Student: What is the target, and where does the binder, a minibinder of 86 residues, sit on it?

Target: MSLIDLTFLQGFTKGDNAKMKKYISMFLDIAPKSITDMEAMNQEKRYDELKVVAHSLKPQVSYMGIKHLETNIKEIELFAGSKTNTEQLAEKIAYFKTECTKACEELSSAASKL

Starting binder: MEELERRLARLLRLKDRAERRFARIRRRLRRRLAEARAEGASEEAERRIDRLQDLLADRVLLIWQIYQQIIKVFREMRAVRKREAQ

Here is the predicted structure of the unmutated complex.
């Protein structure tokens, strides 16, 4: 069962493999840095900044077709922005990290086959 | 720090504007695709859809670049706070 779905990316790039590789490469660069930032922001209780990073990840997971992370990242954004249920953020960020890392491995493999 | 905060505010405004335009373009594309499925795609309809797909791709790239700059600003702000805490 694939963790990713490249249908959306294929649509807006018109199947141009070079553009698809470029967008995938950008996500592979941004996602780990964003995860590190979210971890630090949560540990330091910088919830307004955490909200911004989580918000930025929502369209990115959607473009890469990582559907099972869409609810997870939306909850991180919501809890950070409202400053409610913040005791759950560490677990939700850890889930995002684990699953996004697996998805990035699939994305890297898919990009190499383009 | 104050300059980094101003830069962040500007980037957040640019992000919001880019995301709203992306949403408008995506809604137009969805509508045109639905029309093409229902009525068949003329050459004019296909060109219109193609232009919308190009506009959408441009916006995806722009939004990603803005996010990358925001993340860089957060890193710079953390570095400044760490030095000031010493």
């Amino acid at each position: 069962m694939s963790l990713i779905d490249l249908t959306f990316l294929q649509g807006f790039t018109k199947g141009d493999n070079a553009k698809m590789k470029k967008y995938i490469s950008m996500f592979l660069d941004i996602a780990p840095k964003s995860i590190t930032d979210m971890e630090a922001m949560n540990q330091e209780k910088r919830y307004d900044e955490l909200k911004v990073v989580a918000h930025s990840l929502k369209p990115q997971v959607s473009y890469m077709g990582i559907k099972h992370l869409e609810t997870n990242i939306k909850e991180i954004e919501l809890f950070a922005g409202s400053k409610t249920n913040t005791e759950q953020l560490a677990e939700k960020i850890a889930y995002f990290k684990t699953e996004c890392t697996k998805a990035c491995e699939e994305l890297s493999s898919a990009a190499s086959k383009l | 720090m104050e300059e980094l905060e101003r830069r962040l505010a500007r980037l957040l405004r640019l992000k919001d504007r880019a995301e709203r335009r992306f949403a408008r373009i995506r809604r137009r594309l969805r509508r045109r695709l639905a029309e093409a499925r229902a009525e068949g795609a003329s050459e004019e309809a296909e060109r219109r859809i193609d232009r919308l797909q190009d506009l959408l791709a441009d916006r995806v790239l722009l939004i990603w670049q803005i996010y990358q700059q925001i993340i860089k600003v957060f890193r710079e702000m953390r570095a400044v706070r760490k030095r000031e805490a010493q």

Tutor: It is an HPt domain-containing protein from Bacteroidota, possibly just one domain of it. The site is mostly helical, running from target F12 and K14, past Y23 and Y63, to V52, V53 and a charged patch around R46. The binder's second helix makes most of the contacts, with W64 lying against target Y23, M26, Q60, Y63 and M64. All structures and binding outcomes here are computed, and none is measured.

Student: What does the binder mutation pair V60->L/Y67->H do?

Tutor: The mutant ranks about level with the starting design. The longer L60 adds target Y23 to its contacts with F12 and Y63, while H67 keeps target S56 but loses P59.

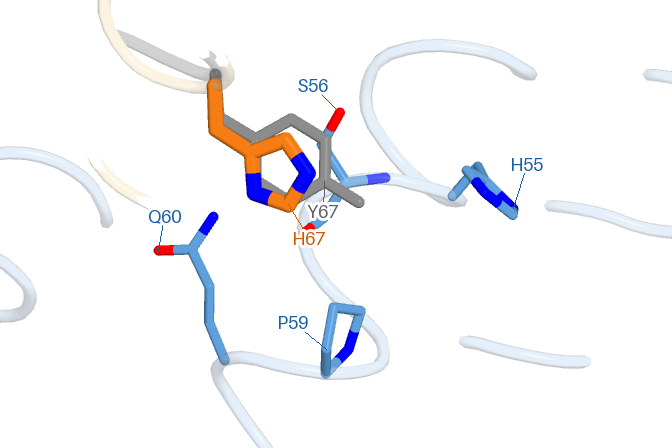
Y67->H near target H55, S56, P59 and Q60, with the old side chain gray, the new one orange and target residues blue. Here and below, any dashes link polar atoms that lie close in one sampled model; the description keeps to bonds found in a majority of the models.

Student: And R78->T?

Tutor: Predicted binding hardly changes. R78 forms a salt bridge with target D37 but sits near the like-charged R46. Threonine gives up both and hydrogen-bonds to R46, perhaps an even trade.

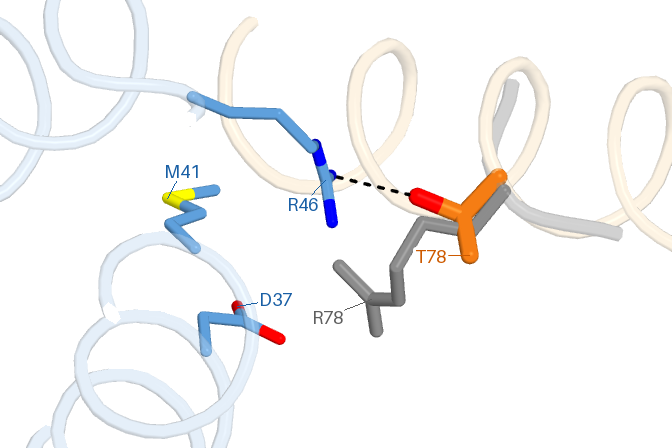
R78->T beside target D37, M41 and R46.

Student: What about F74->Y/R75->Q?

Tutor: The ranking holds. F74 rests on target M41, E49, V52 and V53, whereas the more polar Y74 lies against D48 and E49. Q75 loses arginine's faint touch on target K33 and D37.

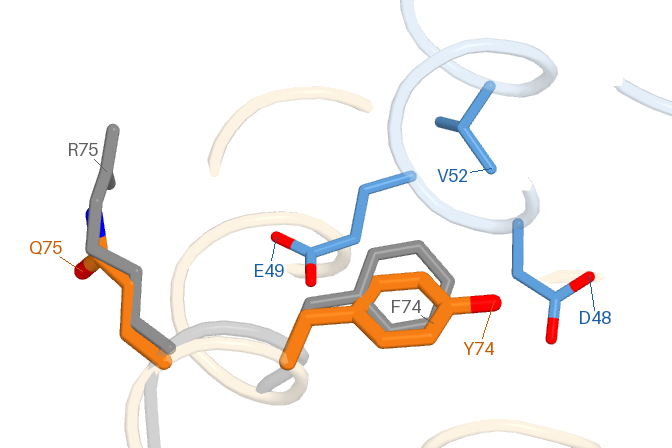
F74->Y/R75->Q near target D48, E49 and V52, with the old binder laid onto the new pose.

Student: How does V60->M/Y67->M fare?

Tutor: About the same as the start. M60 reaches target Y23, as leucine does, and the flexible M67 trades target P59 for I30 while keeping S56.

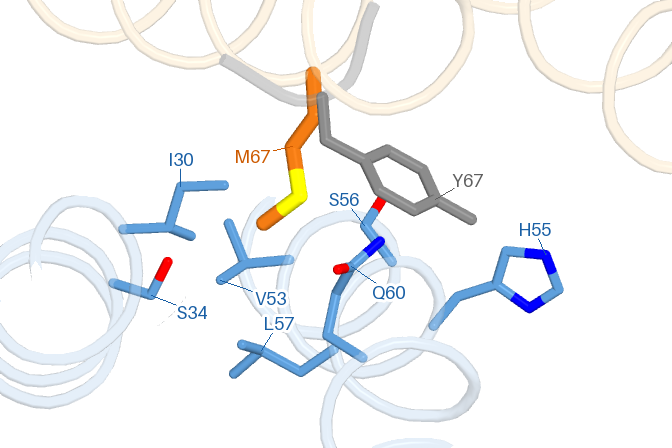
Y67->M among target I30, S34, V53, H55, S56, L57 and Q60.

Student: And L56->I?

Tutor: Predicted binding is essentially unchanged, although isoleucine settles against target F12, which leucine only grazes.

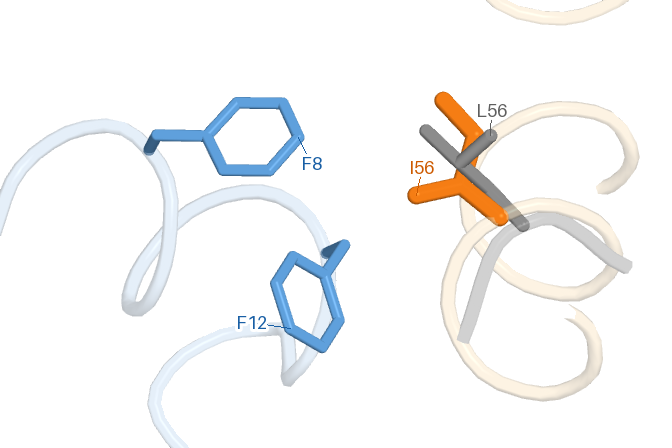
L56->I beside target F8 and F12.

Student: What happens with Q53->I/R81->M?

Tutor: It ranks lower, with no reliable pose. Q53 originally brushes target G11, F12 and K14, and R81 pairs with target E49. Methionine cannot make that salt bridge, but either mutation could be responsible.

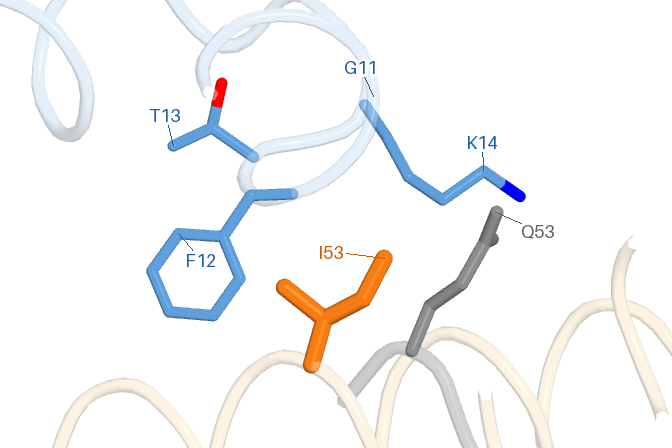
Q53->I near target G11, F12, T13 and K14.

Student: And F74->L/R81->Y?

Tutor: The pair is predicted to diminish binding, and its placement is uncertain. It removes both the ring lying on target M41, V52 and V53 and the charge facing E49, so either loss may matter.

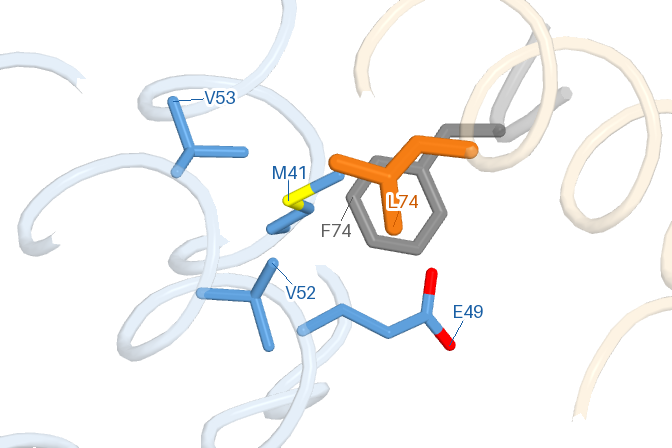
F74->L near target M41, E49, V52 and V53.

Student: What does D54->E/Y67->T give?

Tutor: A similar rank. The pose shifts, E54 loses aspartate's salt bridge to target K14, and T67 retains only S56. New contacts, including a hydrogen bond from binder Q53 to the target's G11 backbone, may compensate.

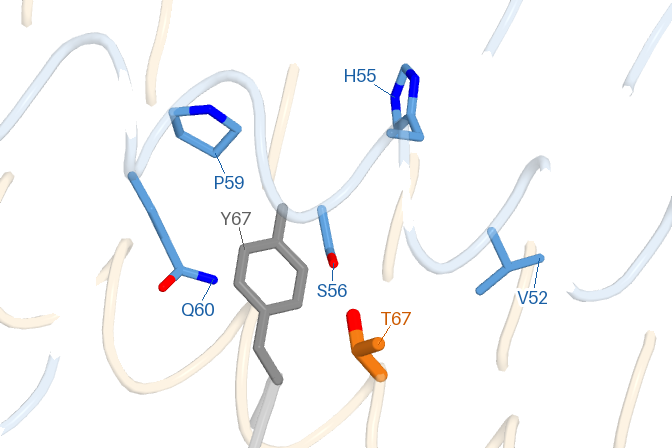
Y67->T near target V52, H55, S56, P59 and Q60.

Student: And Y67->T alone?

Tutor: Again the ranking stays put. Threonine merely skims target S56 and Q60, so tyrosine's contacts with S56 and P59 seem dispensable here.

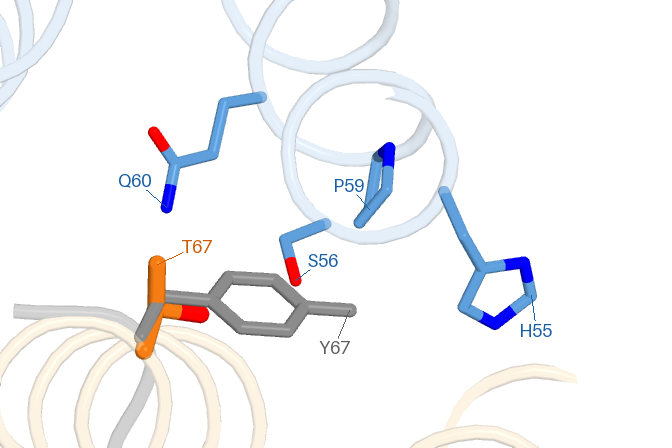
Y67->T beside target H55, S56, P59 and Q60.

Student: How about Y67->Q/F74->K?

Tutor: This mutant ranks far lower and has no dependable pose. Since position 67 accepts several substitutions, I suspect the lysine, which brings charge to a largely greasy patch of the target, though its effect is not isolated.

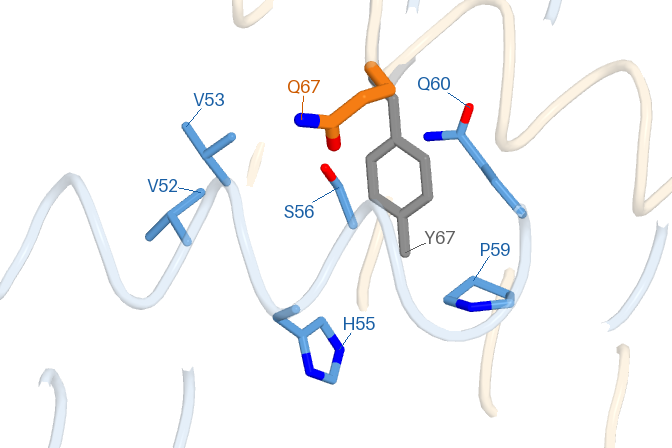
Y67->Q near target V52, V53, H55, S56, P59 and Q60, with the mutant laid onto the earlier design's pose.

Student: What about Q53->M?

Tutor: It is predicted to diminish binding, leaving the pose unresolved. Glutamine's light contacts do little to explain this. With isoleucine also appearing in a lower-ranked mutant, a polar side chain may suit the spot beside target G11 and K14.

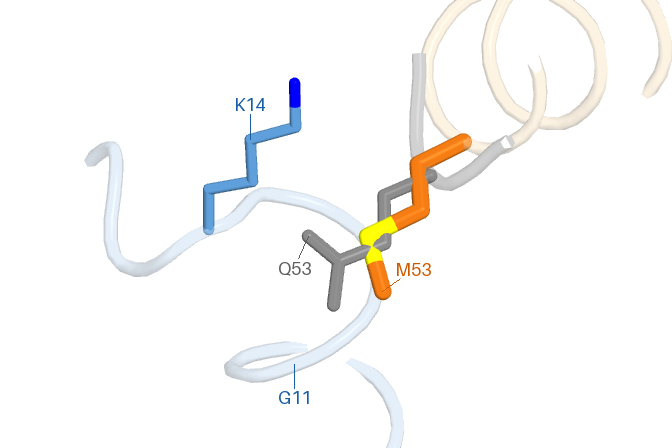
Q53->M beside target G11 and K14.

Student: And D16->K?

Tutor: It ranks far higher and becomes the current lead. Neither residue touches the target steadily. Binder K15 moves from target H55 to a hydrogen bond with S56, and binder L56 gains contact with target F12. The charge reversal probably acts indirectly, and these contacts do not explain so large a gain.

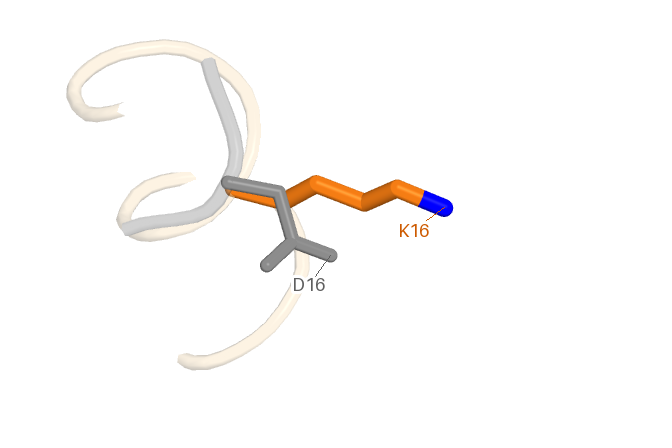
D16->K, with no target residue close enough to draw.

Student: Building on that, what does E19->L/Y67->D do?

Tutor: Predicted binding is greatly diminished. Leucine cannot keep E19's hydrogen bond to target H55. In the current lead, Y67 touches target I30 and S56 and hydrogen-bonds to S34, but aspartate keeps only S56. Either loss could contribute.

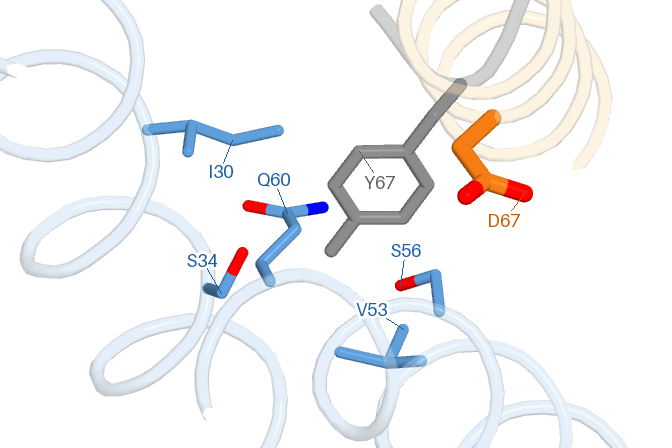
Y67->D among target I30, S34, V53, S56 and Q60.

Student: And L61->F/R78->E?

Tutor: That ranks below the current lead. F61 keeps target K22 and M26 but loses Y23. R78, which now pairs with target E44, gives way to a glutamate that attracts R46 yet faces E44's like charge, a possible cost.

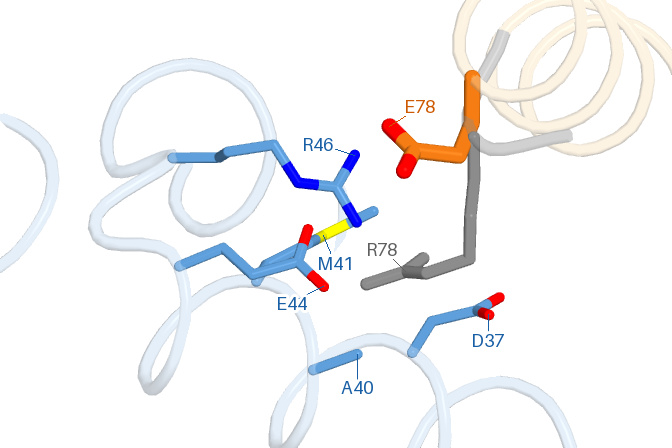
R78->E near target D37, A40, M41, E44 and R46.

Student: What of F74->I/R78->W?

Tutor: It ranks much lower, and no trustworthy pose emerges. Branched isoleucine may cover the patch at target V52 and V53 less well than a flat ring, and tryptophan cannot replace the salt bridge to E44.

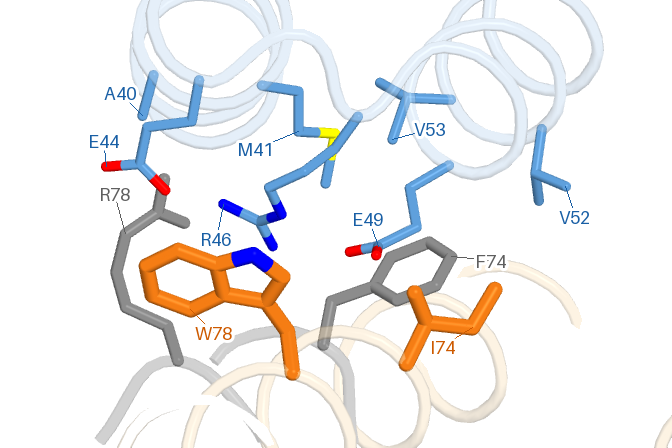
F74->I/R78->W near target A40, M41, E44, R46, E49, V52 and V53.

Student: And R83->A?

Tutor: It ties, roughly, with the current lead, which stays. Neither side chain has a lasting contact with the target.

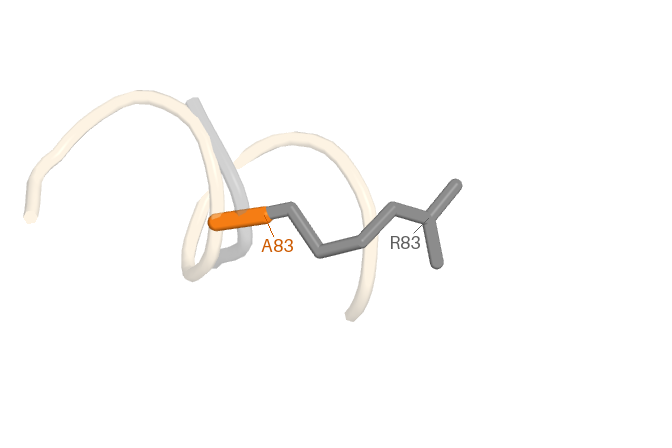
R83->A, with no target residue near enough to show.

Student: How does E5->K/I71->G do?

Tutor: It is predicted to boost binding, and both mutations are carried forward. Position 5 has no steady target contact either way. I71 grazes target D37 and V53, glycine only D37. Binder R75 now lies against D37, perhaps given room by the glycine, but neither mutation can be credited alone.

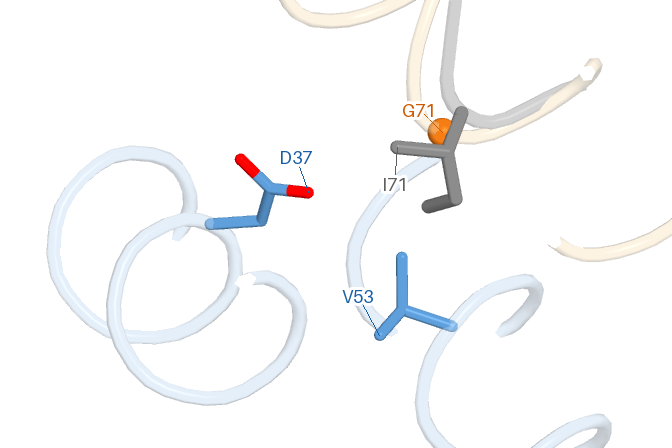
I71->G beside target D37 and V53.

Student: What about R81->K?

Tutor: The mutant ranks far below the current lead. R81 bridges target E44 and E49, while lysine loses both and remains near the positive R46. Charge alone seems insufficient, and arginine's reach and broad hydrogen-bonding head probably matter.

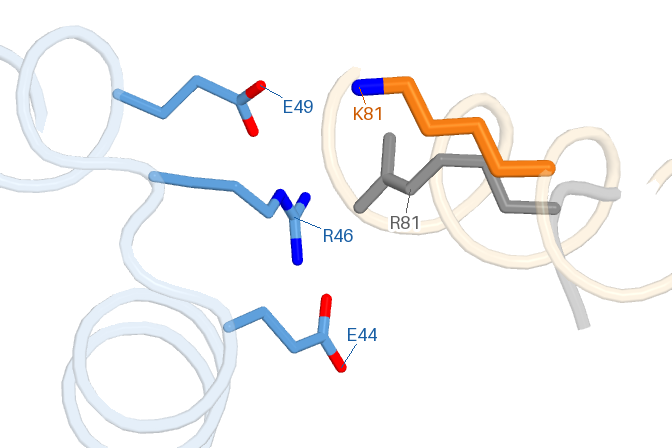
R81->K among target E44, R46 and E49.

Student: And A57->M/Q68->A?

Tutor: It ranks higher, so both are kept. M57 preserves the contact with target F12 and the backbone hydrogen bond to Y23, and extends to T13. A68 loses glutamine's hydrogen bond to target D29 but still touches I30. Methionine's fuller packing is a plausible cause, though the two change together.

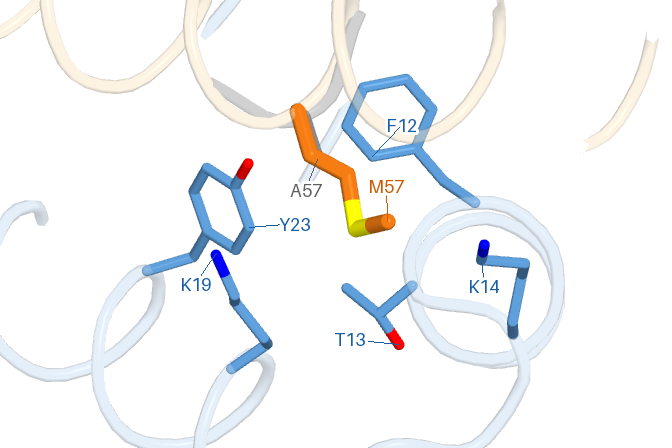
A57->M near target F12, T13, K14, K19 and Y23.

Student: Which design is best overall?

Tutor: That one, carrying E5->K/D16->K/A57->M/Q68->A/I71->G. It ranks far higher than the start, with a confidently predicted interface.

Final binder: MEELKRRLARLLRLKKRAERRFARIRRRLRRRLAEARAEGASEEAERRIDRLQDLLMDRVLLIWQIYAQIGKVFREMRAVRKREAQ

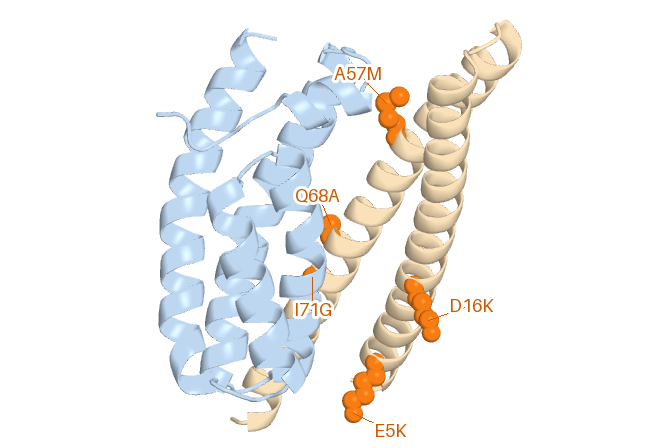
The final complex, with the target pale blue, the binder pale orange and side chains that differ from the start as orange spheres.

Student: So what does this target want from a binder?

Tutor: The predictions favor a hydrophobic helix face, with binder L56, M57, V60, L61 and W64 covering the region around target F12, Y23 and Y63, although W64 itself is never varied. They favor an aromatic residue at 74, near target V52 and E49, and arginine at 81, facing E44. Polar contacts flank these, with binder E19 on target H55, D50 and D54 on K14, and R75 and R78 on D37.

Lysine at binder position 16 gives a large predicted gain without steady contact, and lysine at 5 and small residues at 68 and 71 accompany further gains. Position 67 tolerates histidine, methionine or threonine in the starting design. The predictions argue against lysine at 81 and methionine at 53. Less certainly, since these come paired with other mutations, they disfavor losing the ring at 74, isoleucine at 53, leucine at 19, aspartate at 67, and glutamate or tryptophan at 78.